The target was a PTS EIIA type-2 domain-containing protein from Bacillota.

Target sequence: MNKIINSKLVRLDINGTNKKEIIVELAKLIEQEGRLNSIDEYVEEVLKREELSTTGIGFGVAIPHGKTNAVKVPTVAFGRSKNGVEWQSLDDNPVHMIFLLAVPEEEASNAHLKLLAALSRKLMDESFRQELLTIDSEEKLIELLETIFTN

Starting minibinder: MKSKKEKIKEELEEAKEKTEAAAKEVAKLIKKLEEKGADPEILKELETIFFTLAYLIEILIEMAQ

Every structure described here was modelled, and every gain, loss or tie in binding was computed rather than measured.

## Candidate 1

If Tyr55Val and Ile61Trp were made together in the binder's second helix, binding would probably be severely compromised. Tyr55 had rested on the target's Leu116 and Ala117, and Ile61 on its Arg49 and Leu52. The variant could not be placed reliably on the target, so neither lost packing nor added bulk could be singled out.

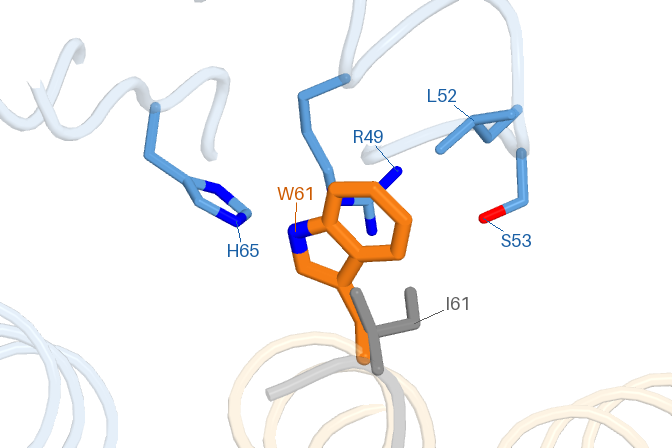
Ile61Trp near target Arg49, Leu52, Ser53 and His65, with the old side chain gray, the new one orange and target residues blue. These views use one predicted model apiece and draw its polar contacts as dashes; the discussion ignores those that don't recur across predictions.

## Candidate 2

The short version for Glu62Met, also in the second helix: likely worse binding. The glutamate had formed a salt bridge with target Lys67 and a hydrogen bond with His112. Methionine lay against target Ser109, His112 and Leu113 but made neither polar interaction, suggesting that packing could not replace the carboxylate.

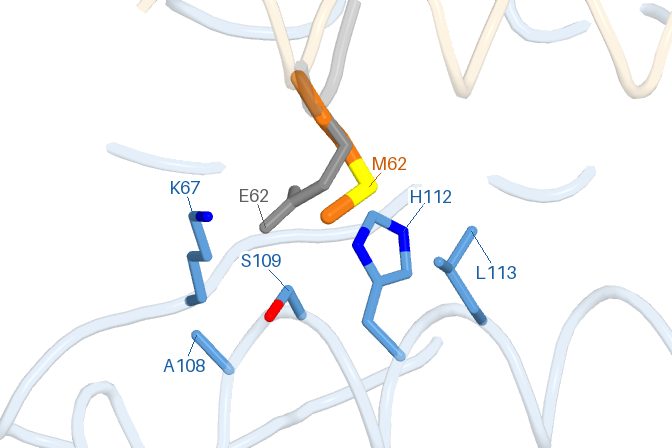
Glu62Met with target Lys67, Ser109, His112 and Leu113.

## Candidate 3

Relative to the parent sequence, Glu20Gln in the first helix was predicted to bind about the same. Both side chains hydrogen-bonded to target Ser53, so the charge appeared dispensable. The parent was kept.

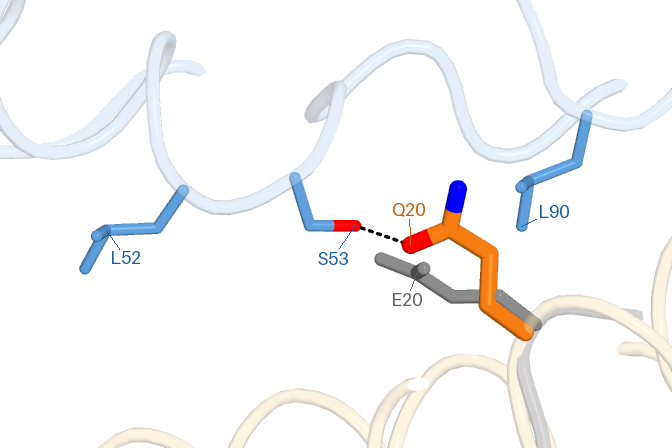
Glu20Gln with target Leu52, Ser53 and Leu90.

## Candidate 4

Ile59Val with Glu62Asp, both in the second helix, was flagged as probably tighter than the parent sequence. Position 59 only grazed target Leu113 before and after. Asp62 kept the bonds to target Lys67 and His112 and the contact with Leu113, and added packing against His112. The shorter acid may have fitted more snugly, though neither substitution was tried alone. Both were carried forward.

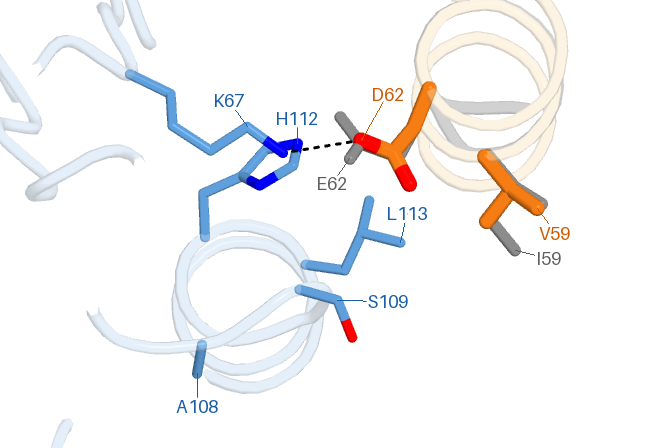
Glu62Asp and Ile59Val with target Lys67, His112 and Leu113.

## Candidate 5

Here Glu20Ser kept predicted binding roughly steady. Serine gave up the hydrogen bond to target Ser53 and only brushed Leu90, implying that this bond contributed little. Glu20 stayed.

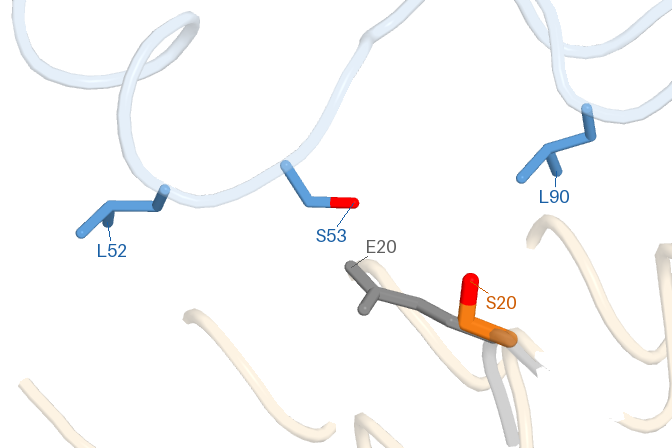
Glu20Ser with target Leu52, Ser53 and Leu90.

## Candidate 6

If Thr48Tyr and Ile61Ser were introduced into the second helix, binding would probably be weakened. Tyr48 sat on target Met124 as threonine had, but Ser61 scarcely reached Arg49, which isoleucine had packed against. The binder's Lys16 also lost its hydrogen bond to the backbone of target Leu52. Small packing gains elsewhere apparently did not compensate, and the pair was dropped.

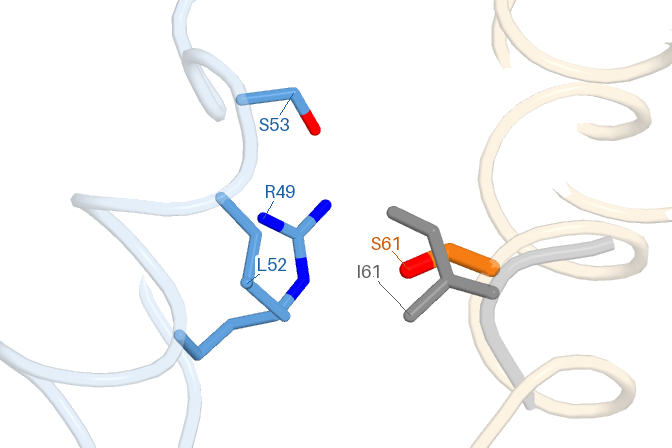
Ile61Ser with target Arg49, Leu52 and Ser53.

## Candidate 7

For Phe51Leu with Asp62Glu, the short version was likely worse binding. Phe51, in the second helix, had spanned target Ile57, Phe59, Leu123 and Met124, whereas leucine reached only Phe59 and Met124. Glu62 retained the salt bridge to target Lys67 but not the hydrogen bond to His112. Either an underfilled hydrophobic patch or the longer acid could have been responsible.

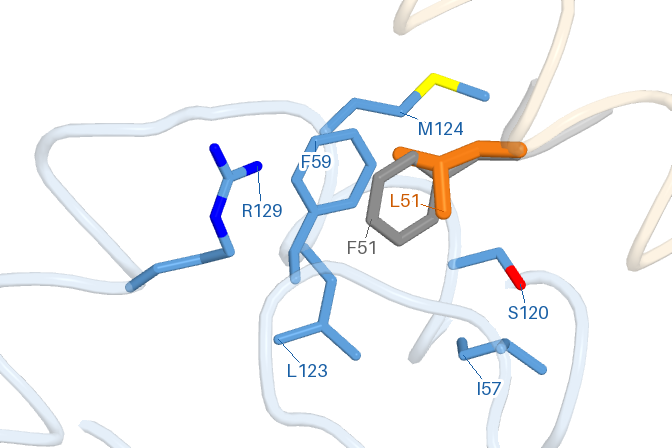
Phe51Leu with target Ile57, Phe59, Leu123 and Met124.

## Candidate 8

Compared with the parent sequence, Ile30Val in the first helix was predicted to bind less well. Isoleucine had lightly touched target Phe59, and valine made no lasting contact. So marginal a contact did not fully explain the result, and packing within the binder may also have mattered.

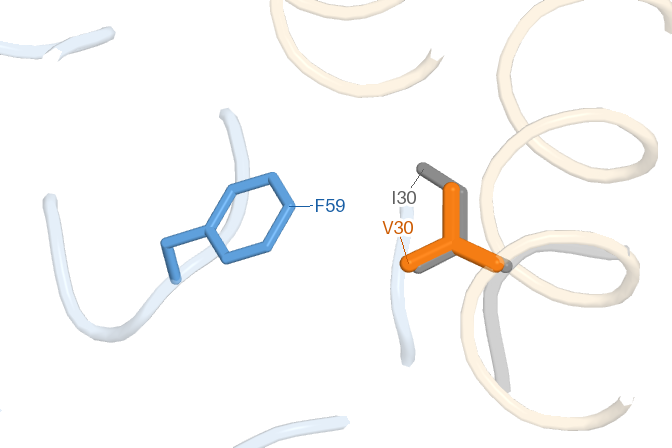
Ile30Val beside target Phe59.

## Candidate 9

Lys16Ile with Glu58Gln, one in each helix, was flagged as probably far looser than the parent sequence. Ile16 lost the hydrogen bond to target Leu52's backbone. Gln58 replaced a salt bridge to target Arg49 with a neutral hydrogen bond, and left His65 and Leu116 for Ile57 and Ile63. Farther away, the binder's Glu47 lost its salt bridge to target Arg129. Removing both polar anchors may have shifted the whole interface.

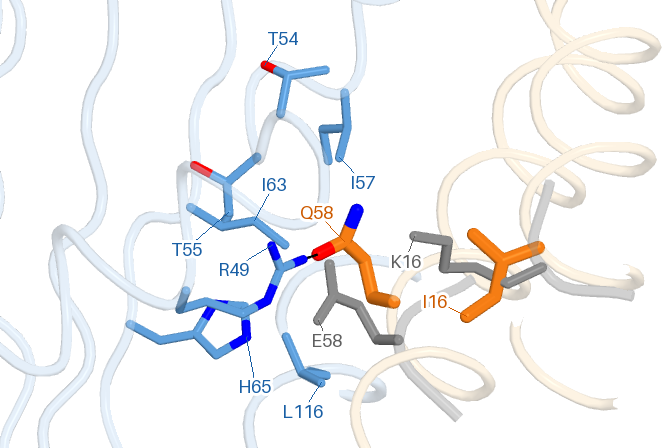
Glu58Gln and Lys16Ile with target Arg49, Ile57, Ile63, His65 and Leu116.

## Candidate 10

Here Ile57Val and Gln65Trp left predicted binding about level. The binder's position 57, in the second helix, barely met target Ser53 in either form. Trp65, at the binder's tail, turned a glancing contact with target Leu52 into packing, but the pair brought no evident benefit and was not adopted.

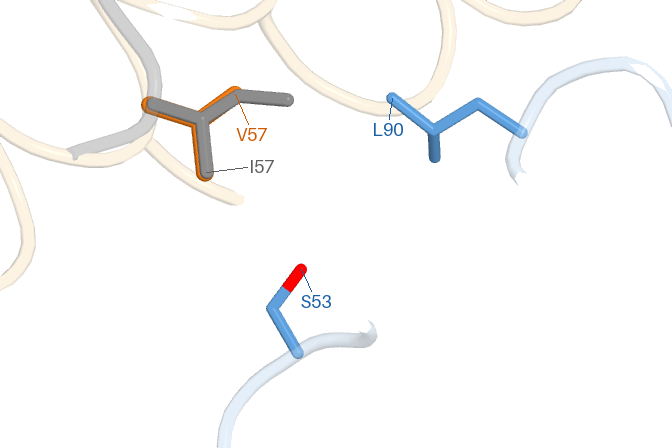
Ile57Val with target Ser53 and Leu90.

## Candidate 11

If Glu13Asn and Glu58Asp were made, binding would probably be improved. Position 13, in the first helix, had no stable target contact in either form. Asp58 preserved the salt bridge to target Arg49, the hydrogen bond to His65 and the packing on Leu116. Unchanged contacts left the gain unexplained, although a shorter side chain has less flexibility to lose on binding. Both substitutions joined the parent sequence.

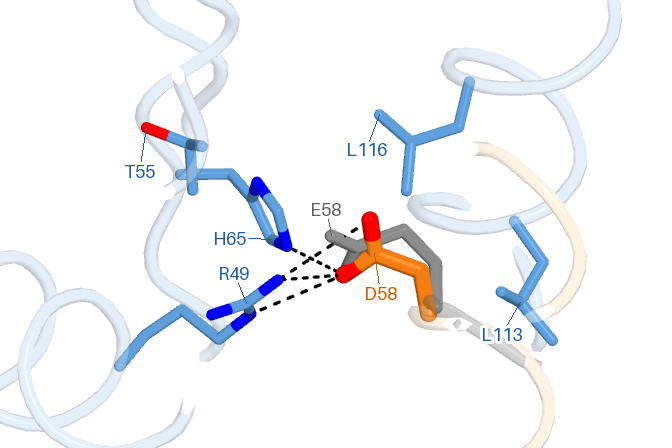
Glu58Asp with target Arg49, His65 and Leu116.

## Candidate 12

The short version for Lys16Tyr with Ile61Ala: likely much worse binding. Tyr16 still hydrogen-bonded to target Leu52's backbone and added packing on Ser53, but Ala61 only skimmed Arg49 and Leu52. The binder's Asp62 gained a salt bridge to target Arg49 and left Leu113. Losing the isoleucine's hydrophobic cover was a plausible cause, though the tyrosine could not be excluded.

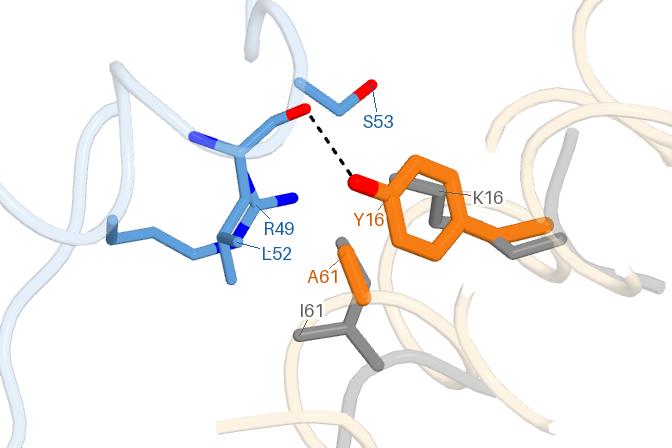
Ile61Ala and Lys16Tyr with target Arg49, Leu52 and Ser53.

## Candidate 13

Relative to the parent sequence, Lys24Trp with Asp58Glu was expected to bind far worse. Trp24, in the first helix, lay on target Leu90 as lysine had, and Glu58 kept the aspartate's partners. However, the binder's Ile30 came off target Phe59, and its Ile61 came off Leu52. The larger side chains may have nudged the helices out of position.

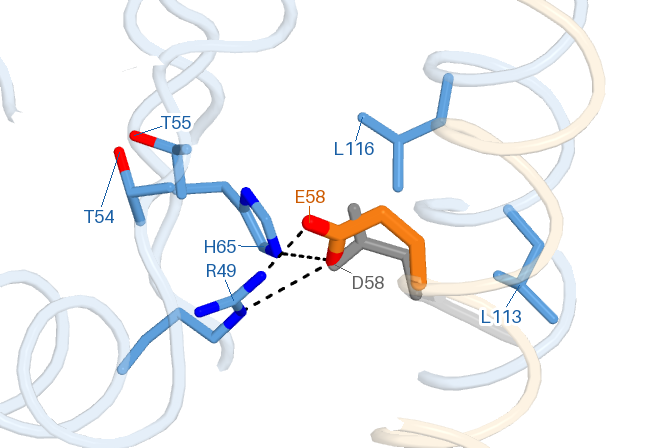
Asp58Glu with target Arg49, His65 and Leu116.

## Candidate 14

Phe50Val, in the second helix, was flagged as probably tighter than the parent sequence. Phenylalanine had touched target Ile57, Gly58, Phe59 and Leu90, while valine met only Phe59. Meanwhile the binder's Phe51 gained packing on target Ser120, and Val59 took up the Leu113 contact that Asp62 lost. Removing the ring may have let the helix settle more closely. Val50 was carried forward.

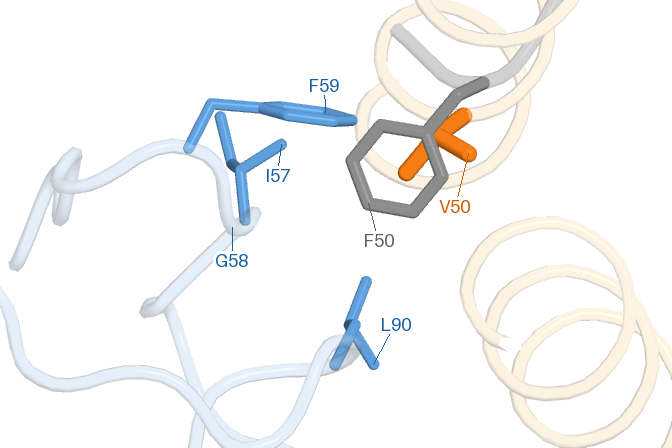
Phe50Val with target Ile57, Gly58, Phe59 and Leu90.

## Candidate 15

Here Lys31Gly and Val50Tyr sharply lowered predicted binding. Tyr50 kept target Phe59 and added packing and a backbone hydrogen bond at target Ile57, yet may have reintroduced crowding. Position 31 had no steady target contact, but glycine could have destabilized the first helix.

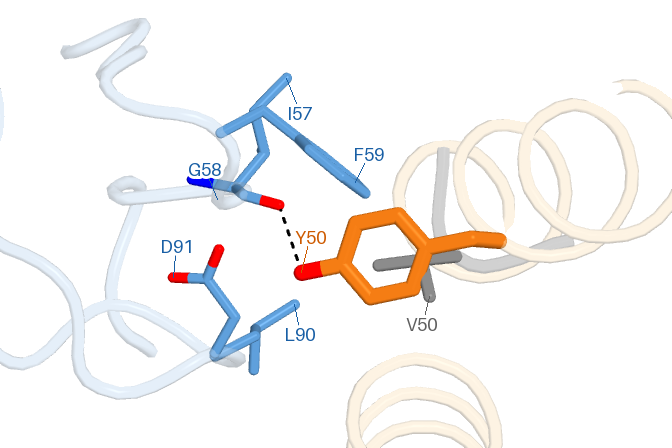
Val50Tyr with target Ile57, Gly58, Phe59 and Leu90.

## Candidate 16

If Val50Trp and Phe51Tyr were combined, binding would probably be badly compromised. Trp50 regained the contacts phenylalanine had once made there. Tyr51 hydrogen-bonded to the backbone of target Leu123 but lost Phe59, and the binder's Asp62 stopped packing on target His112. Bulk at 50, a hydroxyl in the hydrophobic patch at 51, or both may have been costly.

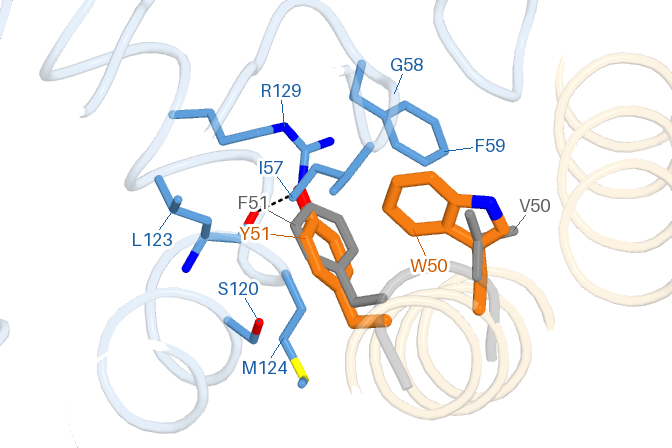
Phe51Tyr and Val50Trp with target Ile57, Phe59, Leu123 and Met124.

## Candidate 17

For Lys18Leu with Ile61Tyr, the short version was likely worse binding. Position 18, in the first helix, stayed clear of the target. Tyr61 packed on target Arg49 and Leu52 as isoleucine had, but the binder's Lys16 and Glu20 lost their hydrogen bonds to target Leu52 and Ser53. The ring may have held the first helix away.

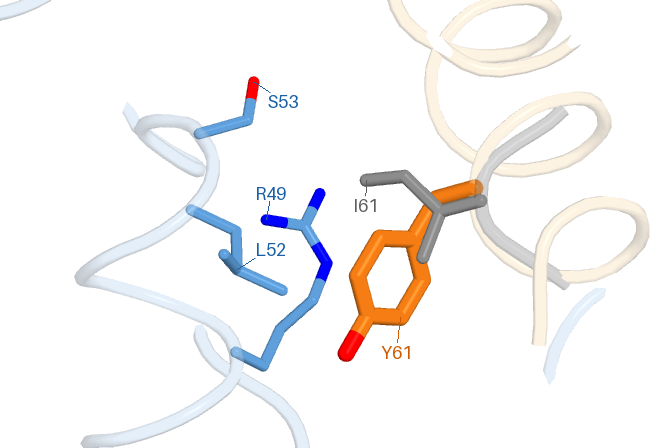
Ile61Tyr with target Arg49, Leu52 and Ser53.

## The resulting design

Candidate 14 was the best overall, carrying Glu13Asn, Phe50Val, Glu58Asp, Ile59Val and Glu62Asp. It was predicted to bind far better than the starting design, with a confidently modelled interface.

Final sequence: MKSKKEKIKEELNEAKEKTEAAAKEVAKLIKKLEEKGADPEILKELETIVFTLAYLIDVLIDMAQ

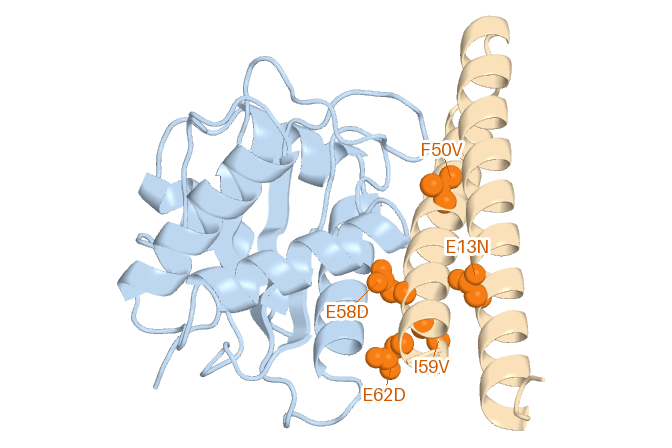
The final complex, with the target pale blue, the binder pale orange and side chains that differ from the start as orange spheres.

## What the predictions favored

The binder's second helix carried most of the interface. The predictions favored acids at 58, facing target Arg49 and His65, and at 62, facing Lys67 and His112. Aspartate was preferred at both, though always alongside another substitution, and candidates that removed either charge fared worse.

On the hydrophobic face, the predictions favored a small valine at 50 beside Phe51, which covered target Ile57, Phe59, Leu123 and Met124. Tyr55 and Val59 covered the target helix bearing Leu113 and Leu116, and Glu47 paired with target Arg129, although its contribution was never probed. Position 61 appeared to want a medium, branched side chain against target Arg49 and Leu52: smaller and aromatic replacements all fell in candidates predicted to be weaker, each with a second substitution.

In the first helix, the predictions favored keeping Ile30 and, less certainly, Lys16 and Lys24, while position 20 was tolerant. They argued against aromatic bulk at 50, replacing Phe51 and pursuing extra contacts for their own sake, since new contacts often came with weaker predicted binding.